# Minibinder design against a phage head-tail adaptor

The target was a phage head-tail adaptor from Clostridia.

Target sequence: MFNDTLIKIFSSSDSASYIKSIYADFQPYSKSIVFEDGFQIDITNRLFCDTDISITKDTFIEIENEKYKVMDIKKWDEHYEIYLYKLKRQV

Starting binder: SRLALHNFFLSLARKAYKEGKSEEEAAQTIVPVIMREAGMSEDEAREEFDLLWLQAEVEAADEAYNQ

Backbone model:
Amino acid sequence: MFNDTLIKIFSSSDSASYIKSIYADFQPYSKSIVFEDGFQIDITNRLFCDTDISITKDTFIEIENEKYKVMDIKKWDEHYEIYLYKLKRQV
Amino acid sequence: SRLALHNFFLSLARKAYKEGKSEEEAAQTIVPVIMREAGMSEDEAREEFDLLWLQAEVEAADEAYNQ
Repeated sequence: MFNDTLIKIFSSSDSASYIKSIYADFQPYSKSIVFEDGFQIDITNRLFCDTDISITKDTFIEIENEKYKVMDIKKWDEHYEIYLYKLKRQV
Repeated sequence: SRLALHNFFLSLARKAYKEGKSEEEAAQTIVPVIMREAGMSEDEAREEFDLLWLQAEVEAADEAYNQ
């Protein structure tokens, strides 16, 4: 785990203010879920960080000016492994 | 058809999510409907519900992000 990336933790997708910032290990990942009506969810990144109770499945994370929804958290003894969905901007 | 049933189940999940129901509150209502209408076992219907709920959550998050 190499925590070189500053992340900002938000309580909602539309909030302008973050709760806190921490350093985490931000890595690419690739998984897609395609639903029966053609809706598609792409999981593009994983995040590794020290255990932090402020991060839940209701949490949003901003990294390098992109906002992500927390999709899943694997809780290990001393750290979290977090799966991220990049929120889609409408043009 | 199968797509029509899926779209009906999805509409129930979307409505429950927007009404502020918890995942478990929504499952208590929607899983039995899936079991009855699609002829699924409870385990199969819960798996289908889990996907519908996930889609509803992501749709709501994207919608809020674009407001």

All structures and binding outcomes here were computed, not measured.

## Round 1: L3N/H6F

In the binder's first helix, Leu3 rested against target Asp37, and His6 against target Glu36. The predicted binding call for L3N/H6F was no change from the starting design, which remained the baseline. Asn3 made no lasting contact, while Phe6 reached both acidic residues, possibly compensating.

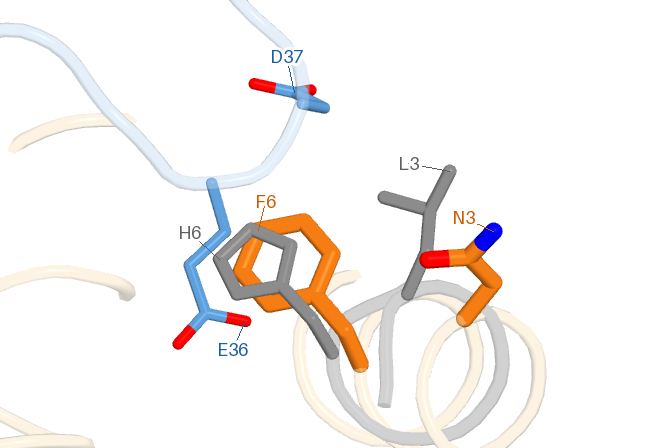
L3N/H6F beside target Glu36 and Asp37, with old side chains gray, new ones orange and target residues blue. Throughout, dashed lines are the polar contacts of just the one model drawn; only those that persist from model to model count as bonds in the text.

## Round 2: A61L/A64E

In the binder's third helix, Ala61 touched target Phe60 and Lys69 and made a backbone hydrogen bond to Ser13; binder Ala64 met target Asp14. Computed against the baseline, A61L/A64E was strongly negative for binding. Leu61 lost the hydrogen bond, Glu64 only grazed the target, and binder Val58 left target Met71. The bulkier leucine may have lifted the helix, but neither replacement was tested alone.

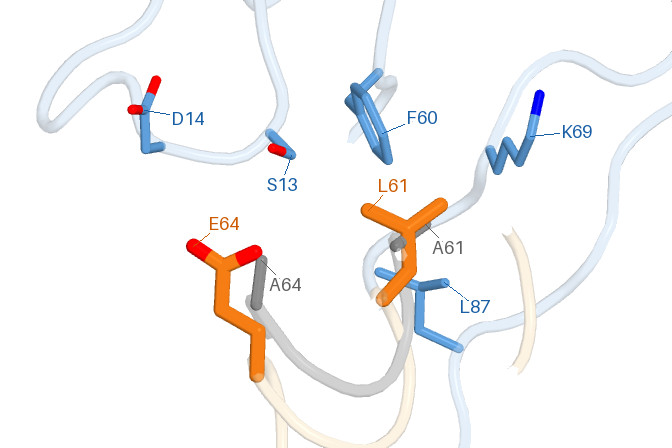
A61L/A64E near target Ser13, Asp14, Phe60 and Lys69.

## Round 3: K18R/A38G

Binder Lys18 and Ala38 had no consistent contact with the target. The modelled interaction was essentially unaffected by K18R/A38G, and the pair was dropped. Both new residues also stayed off the interface, the likely reason.

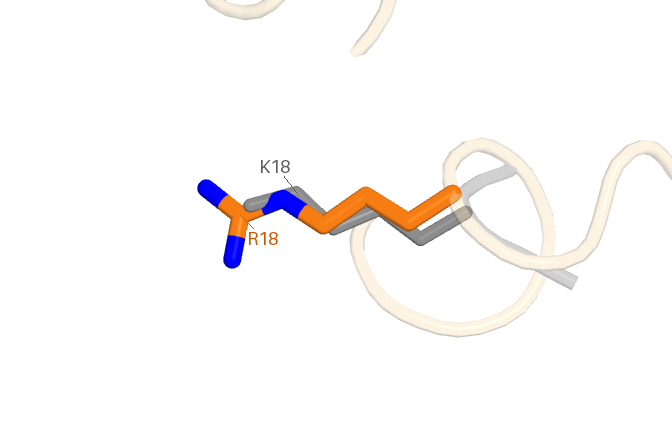
K18R, with no target residue close enough to draw.

## Round 4: E57L

Binder Glu57 lay just within reach of target Lys69. Relative to the baseline, E57L was predicted to bind worse. Leu57 also only brushed the lysine, so the contacts explained little, though a longer-range charge attraction may have been lost.

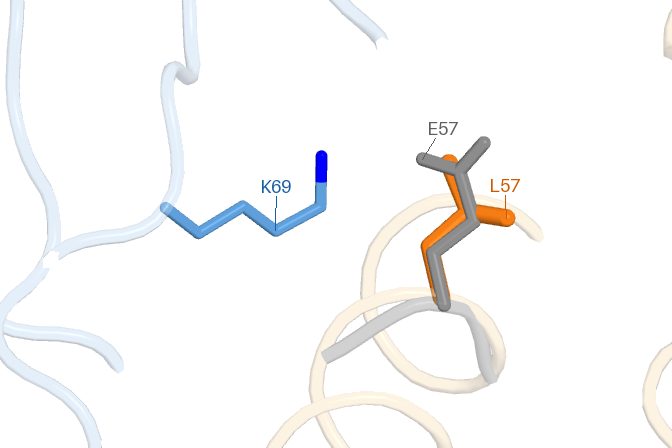
E57L beside target Lys69.

## Round 5: Q55I/A61Q/D62I/Y65D

Binder Gln55, Ala61, Asp62 and Tyr65 hydrogen-bonded to target Asp37, Ser13, Tyr85 and Arg89, respectively, among other contacts. The variant replacing them all came out with far weaker predicted binding. It could not be placed reliably on the target. Lost hydrogen bonds and aromatic packing were plausible causes, but no single replacement could be blamed.

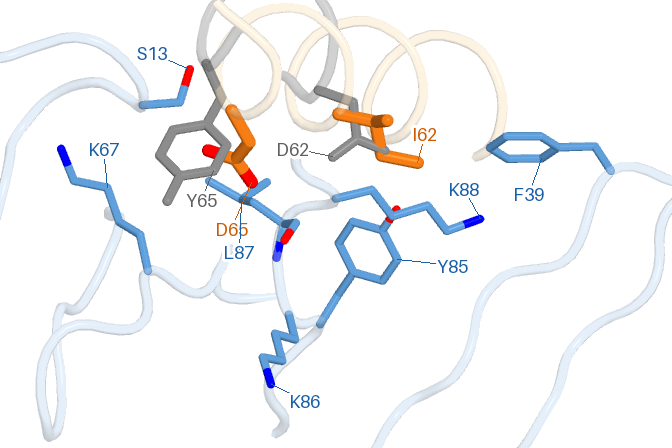
D62I/Y65D laid onto the earlier pose, near target Tyr85, Leu87 and Lys88.

## Round 6: Y65L

Binder Tyr65 nestled among target Ser13, Lys67, Leu87, Lys88 and Arg89, hydrogen-bonding to the last. The predicted binding call for Y65L was a loss. Leu65 gave up Ser13, Lys88 and the hydrogen bond, suggesting that the site favored tyrosine's broad ring and polar tip over a simple hydrophobic group.

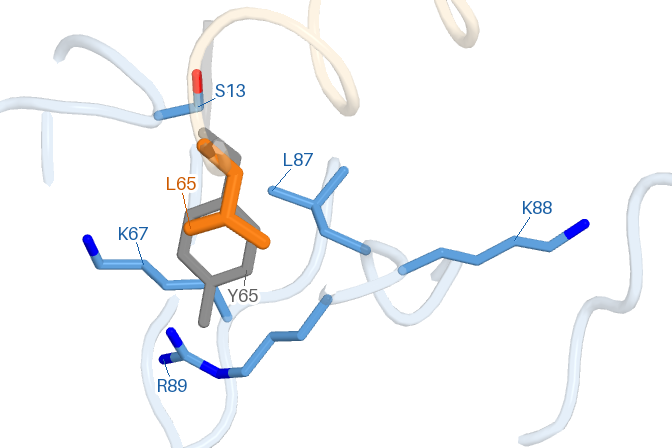
Y65L among target Ser13, Lys67, Leu87, Lys88 and Arg89.

## Round 7: R14P/L51R

Binder Arg14 skimmed target Asp37, and binder Leu51 leaned on target Phe35. R14P/L51R was computed to be strongly negative for binding. The binder adopted a different pose, with Pro14 off the target and Arg51 grazing target Asp14. Proline may have distorted the first helix, or arginine may have spoiled a hydrophobic contact.

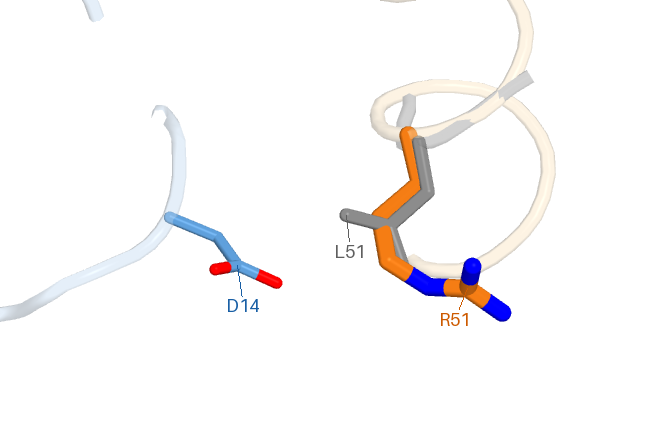
L51R near target Asp14, with the old binder laid onto the new pose.

## Round 8: L3H

Binder Leu3, which touched target Asp37, was now replaced alone. The predicted interaction was about the same with L3H, so the baseline stood. His3 held no stable contact, implying, as Asn3 had, that the leucine's contact contributed little.

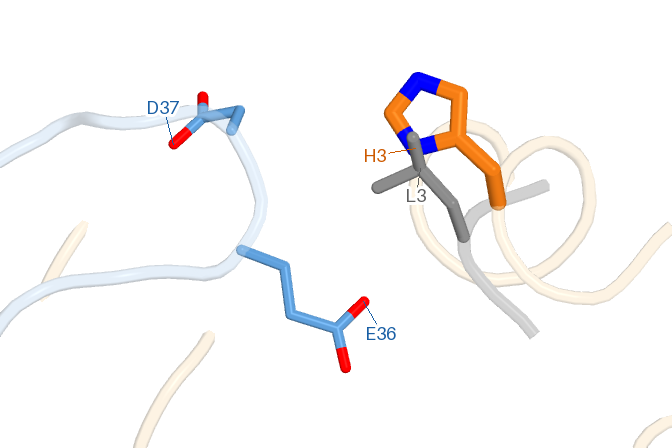
L3H near target Glu36 and Asp37.

## Round 9: L3Y/V58K/A61T/N66Y

Besides Leu3 and Ala61, this round replaced binder Val58, seated against target Phe39, Ile41, Met71 and Tyr85, and binder Asn66, hydrogen-bonded to the target backbone at Lys88 and Gln90. Relative to the baseline, the variant was predicted to bind far worse. No dependable pose emerged. Putting lysine into a hydrophobic patch was a likely cause, though it was not isolated.

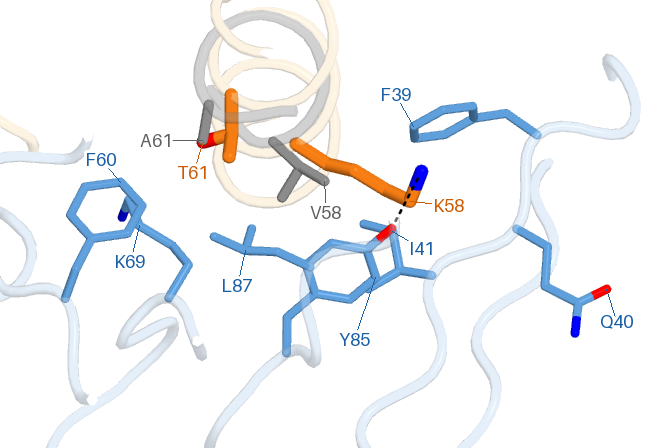
V58K/A61T with target Phe39, Ile41, Phe60 and Tyr85.

## Round 10: E59K

Binder Glu59 touched target Phe39 and sat near the like charge of target Asp37. The E59K variant came out with stronger predicted binding and became the baseline. Lys59 kept the Phe39 contact and formed a salt bridge with Asp37, while binder His6 took over from Leu51 against target Phe35. Giving the acidic loop a positive partner probably helped.

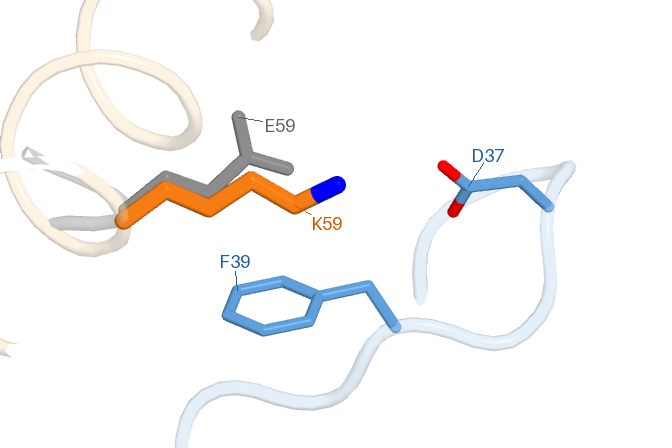
E59K beside target Asp37 and Phe39.

## Round 11: K18R/Q55R

Binder Lys18 was off the interface; Gln55 lay against target Phe35 and Phe39 and hydrogen-bonded to Asp37. The predicted binding call for K18R/Q55R was a gain, and both replacements were carried forward.

Arg55 kept the aromatic contacts, reached target Ile41 and took over the Asp37 salt bridge from binder Lys59. Binder Leu51 and Leu52 also settled against target Phe35. Since Arg18 made no contact, Arg55 was the likelier contributor, its long stem suiting the rings and its charged tip the aspartate.

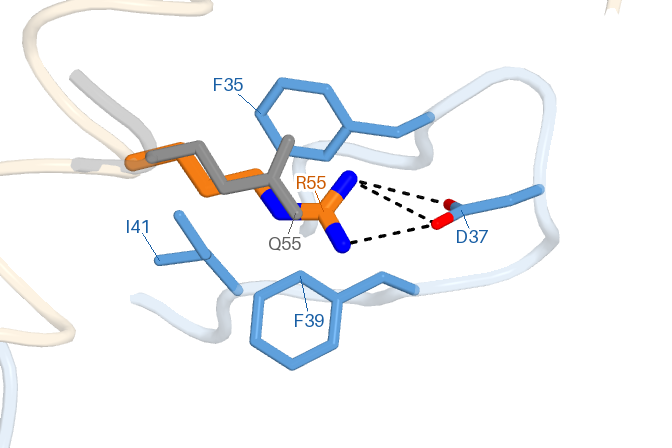
Q55R among target Phe35, Asp37, Phe39 and Ile41.

## Round 12: H6Y/F49Y/R55Q/A64E

On the binder, His6 touched target Phe35 through Asp37, Arg55 bridged to target Asp37, Ala64 met target Asp14, and Phe49 was off the interface. The computed outcome of replacing them was flat for binding, and the baseline was kept.

Gln55 returned to a hydrogen bond, Tyr6 lost Phe35, Glu64 made only glancing contact and Tyr49 none. Binder Leu54 and Val58 gained target Phe35 and Phe39, respectively, perhaps compensating. Arg55 thus seemed dispensable in this combination, and the tolerance of Glu64 pointed toward A61L as the problem in round 2.

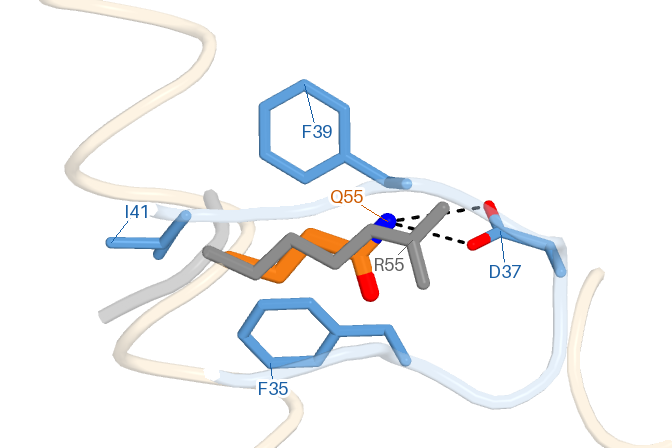
R55Q among target Phe35, Asp37, Phe39 and Ile41.

## Round 13: L51S/N66D

Binder Leu51 covered target Ile33 and Phe35, while Asn66 held the target loop from Lys88 to Gln90. The modelled interaction suffered with L51S/N66D. Ser51 retained only Phe35, and Asp66 only Gln90. Either could have mattered: serine offers less hydrophobic surface, and aspartate lacks asparagine's hydrogen-bond-donating amide.

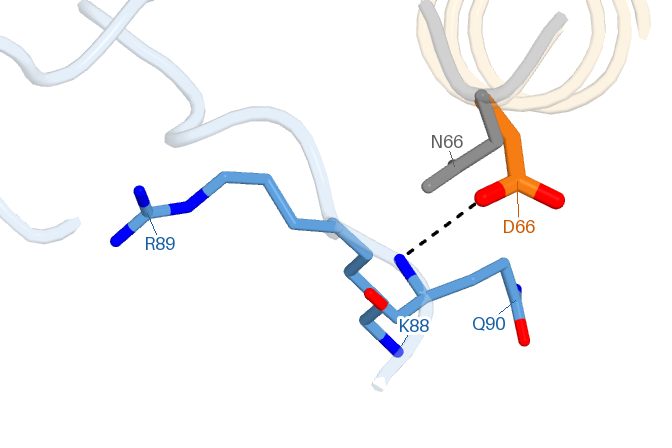
N66D beside target Lys88, Arg89 and Gln90.

## Round 14: R2N/R55D

Binder Arg2 touched target Glu36, and Arg55 paired with target Asp37. Relative to the baseline, R2N/R55D was expected to bind far worse. The pose changed, and neither new residue kept hold of the target. Removing positive charges and adding a negative one probably made the acidic loop repulsive.

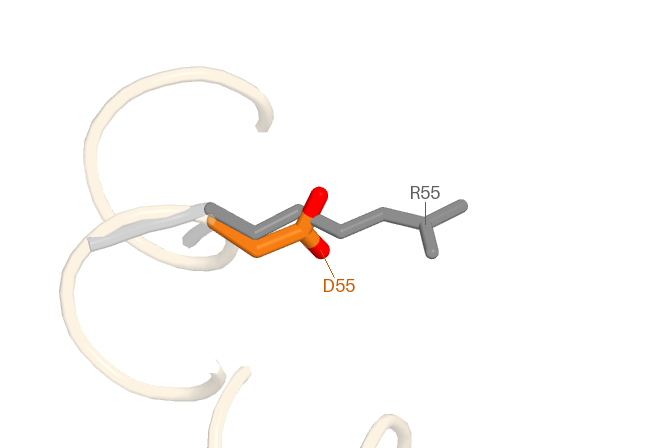
R55D, with the old binder laid onto the new pose and no target residue close enough to draw.

## Round 15: K15E/E23K/A56V/K59E

Binder Lys15, Glu23, Ala56 and, by now, Lys59 had no persistent target contacts. This variant came out with stronger predicted binding and became the baseline. The new residues had no such contacts either, leaving the gain unexplained. Glutamate was perhaps acceptable again at position 59 because binder Arg55 now paired with target Asp37.

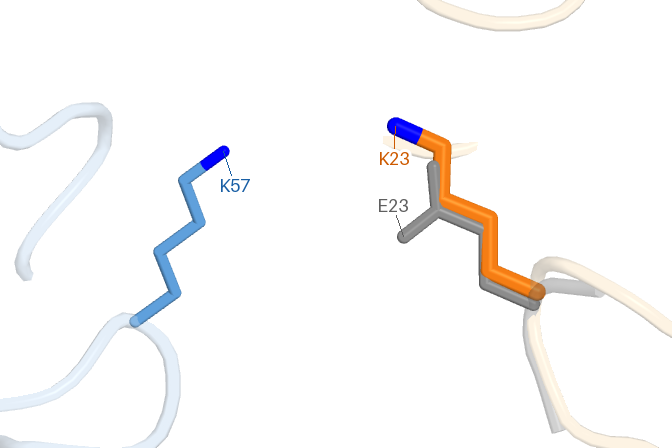
Binder E23K with target Lys57.

## Round 16: L54Y

Binder Leu54 sat against target Met71. The predicted binding call for L54Y was a loss. Tyr54 additionally reached target Ile33 and Ile41, but a baseline salt bridge between binder Glu57 and target Lys69 disappeared. The larger ring may have shifted the helix, costing more than its added contacts returned.

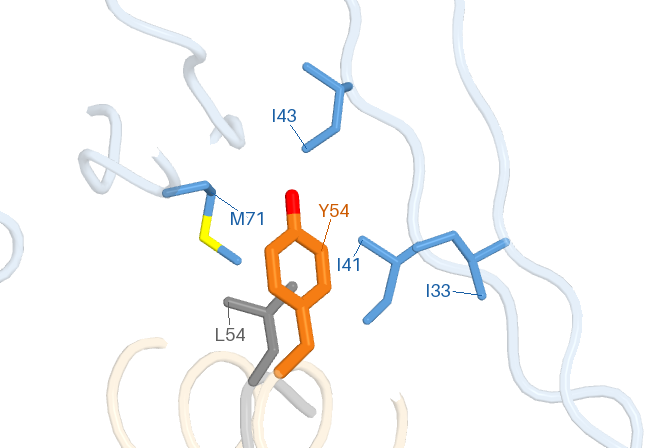
L54Y among target Ile33, Ile41, Ile43 and Met71.

## The final design: K15E/K18R/E23K/Q55R/A56V

The round 15 variant was the best overall, with a confidently modelled interface and far better predicted binding than the start.

Final binder: SRLALHNFFLSLAREAYREGKSKEEAAQTIVPVIMREAGMSEDEAREEFDLLWLRVEVEAADEAYNQ

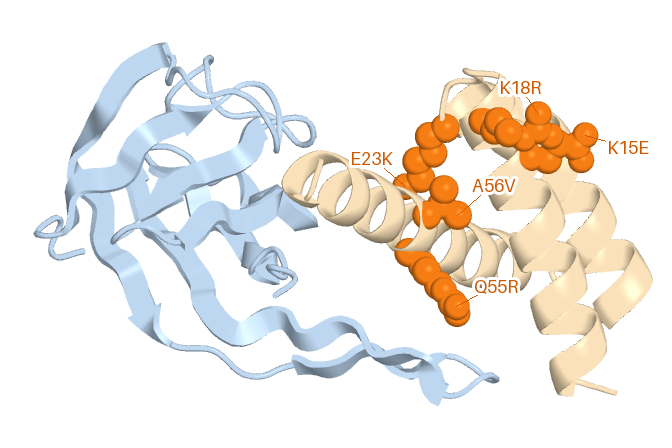
The final complex, with the target pale blue, the binder pale orange and side chains differing from the start as orange spheres.

## What the target wanted from a binder

The predictions favored a third helix lying across the target's hydrophobic strands on modestly sized nonpolar residues: Leu51 on target Ile33 and Phe35, Leu54 on target Met71, Val58 on target Ile41, Met71 and Tyr85, and Ala61 on target Phe60. At the helix's end, binder Asp62, Tyr65 and Asn66 supplied hydrogen bonds and an aromatic ring to the target stretch from Tyr85 to Gln90.

They also favored complementary charges: binder Glu57 near target Lys69, and positive residues facing target Glu36 and Asp37. Binder Arg2 and Arg55 filled the latter role, although Gln55 was tolerated alongside Lys59. Binder positions 3 and 6 appeared permissive.

Single replacements argued against leucine at binder positions 57 and 65 and tyrosine at 54. Combined replacements argued, less specifically, against bulk at 61, charge at 58, polar residues at 51, aspartate at 55 or 66, and proline within the first helix.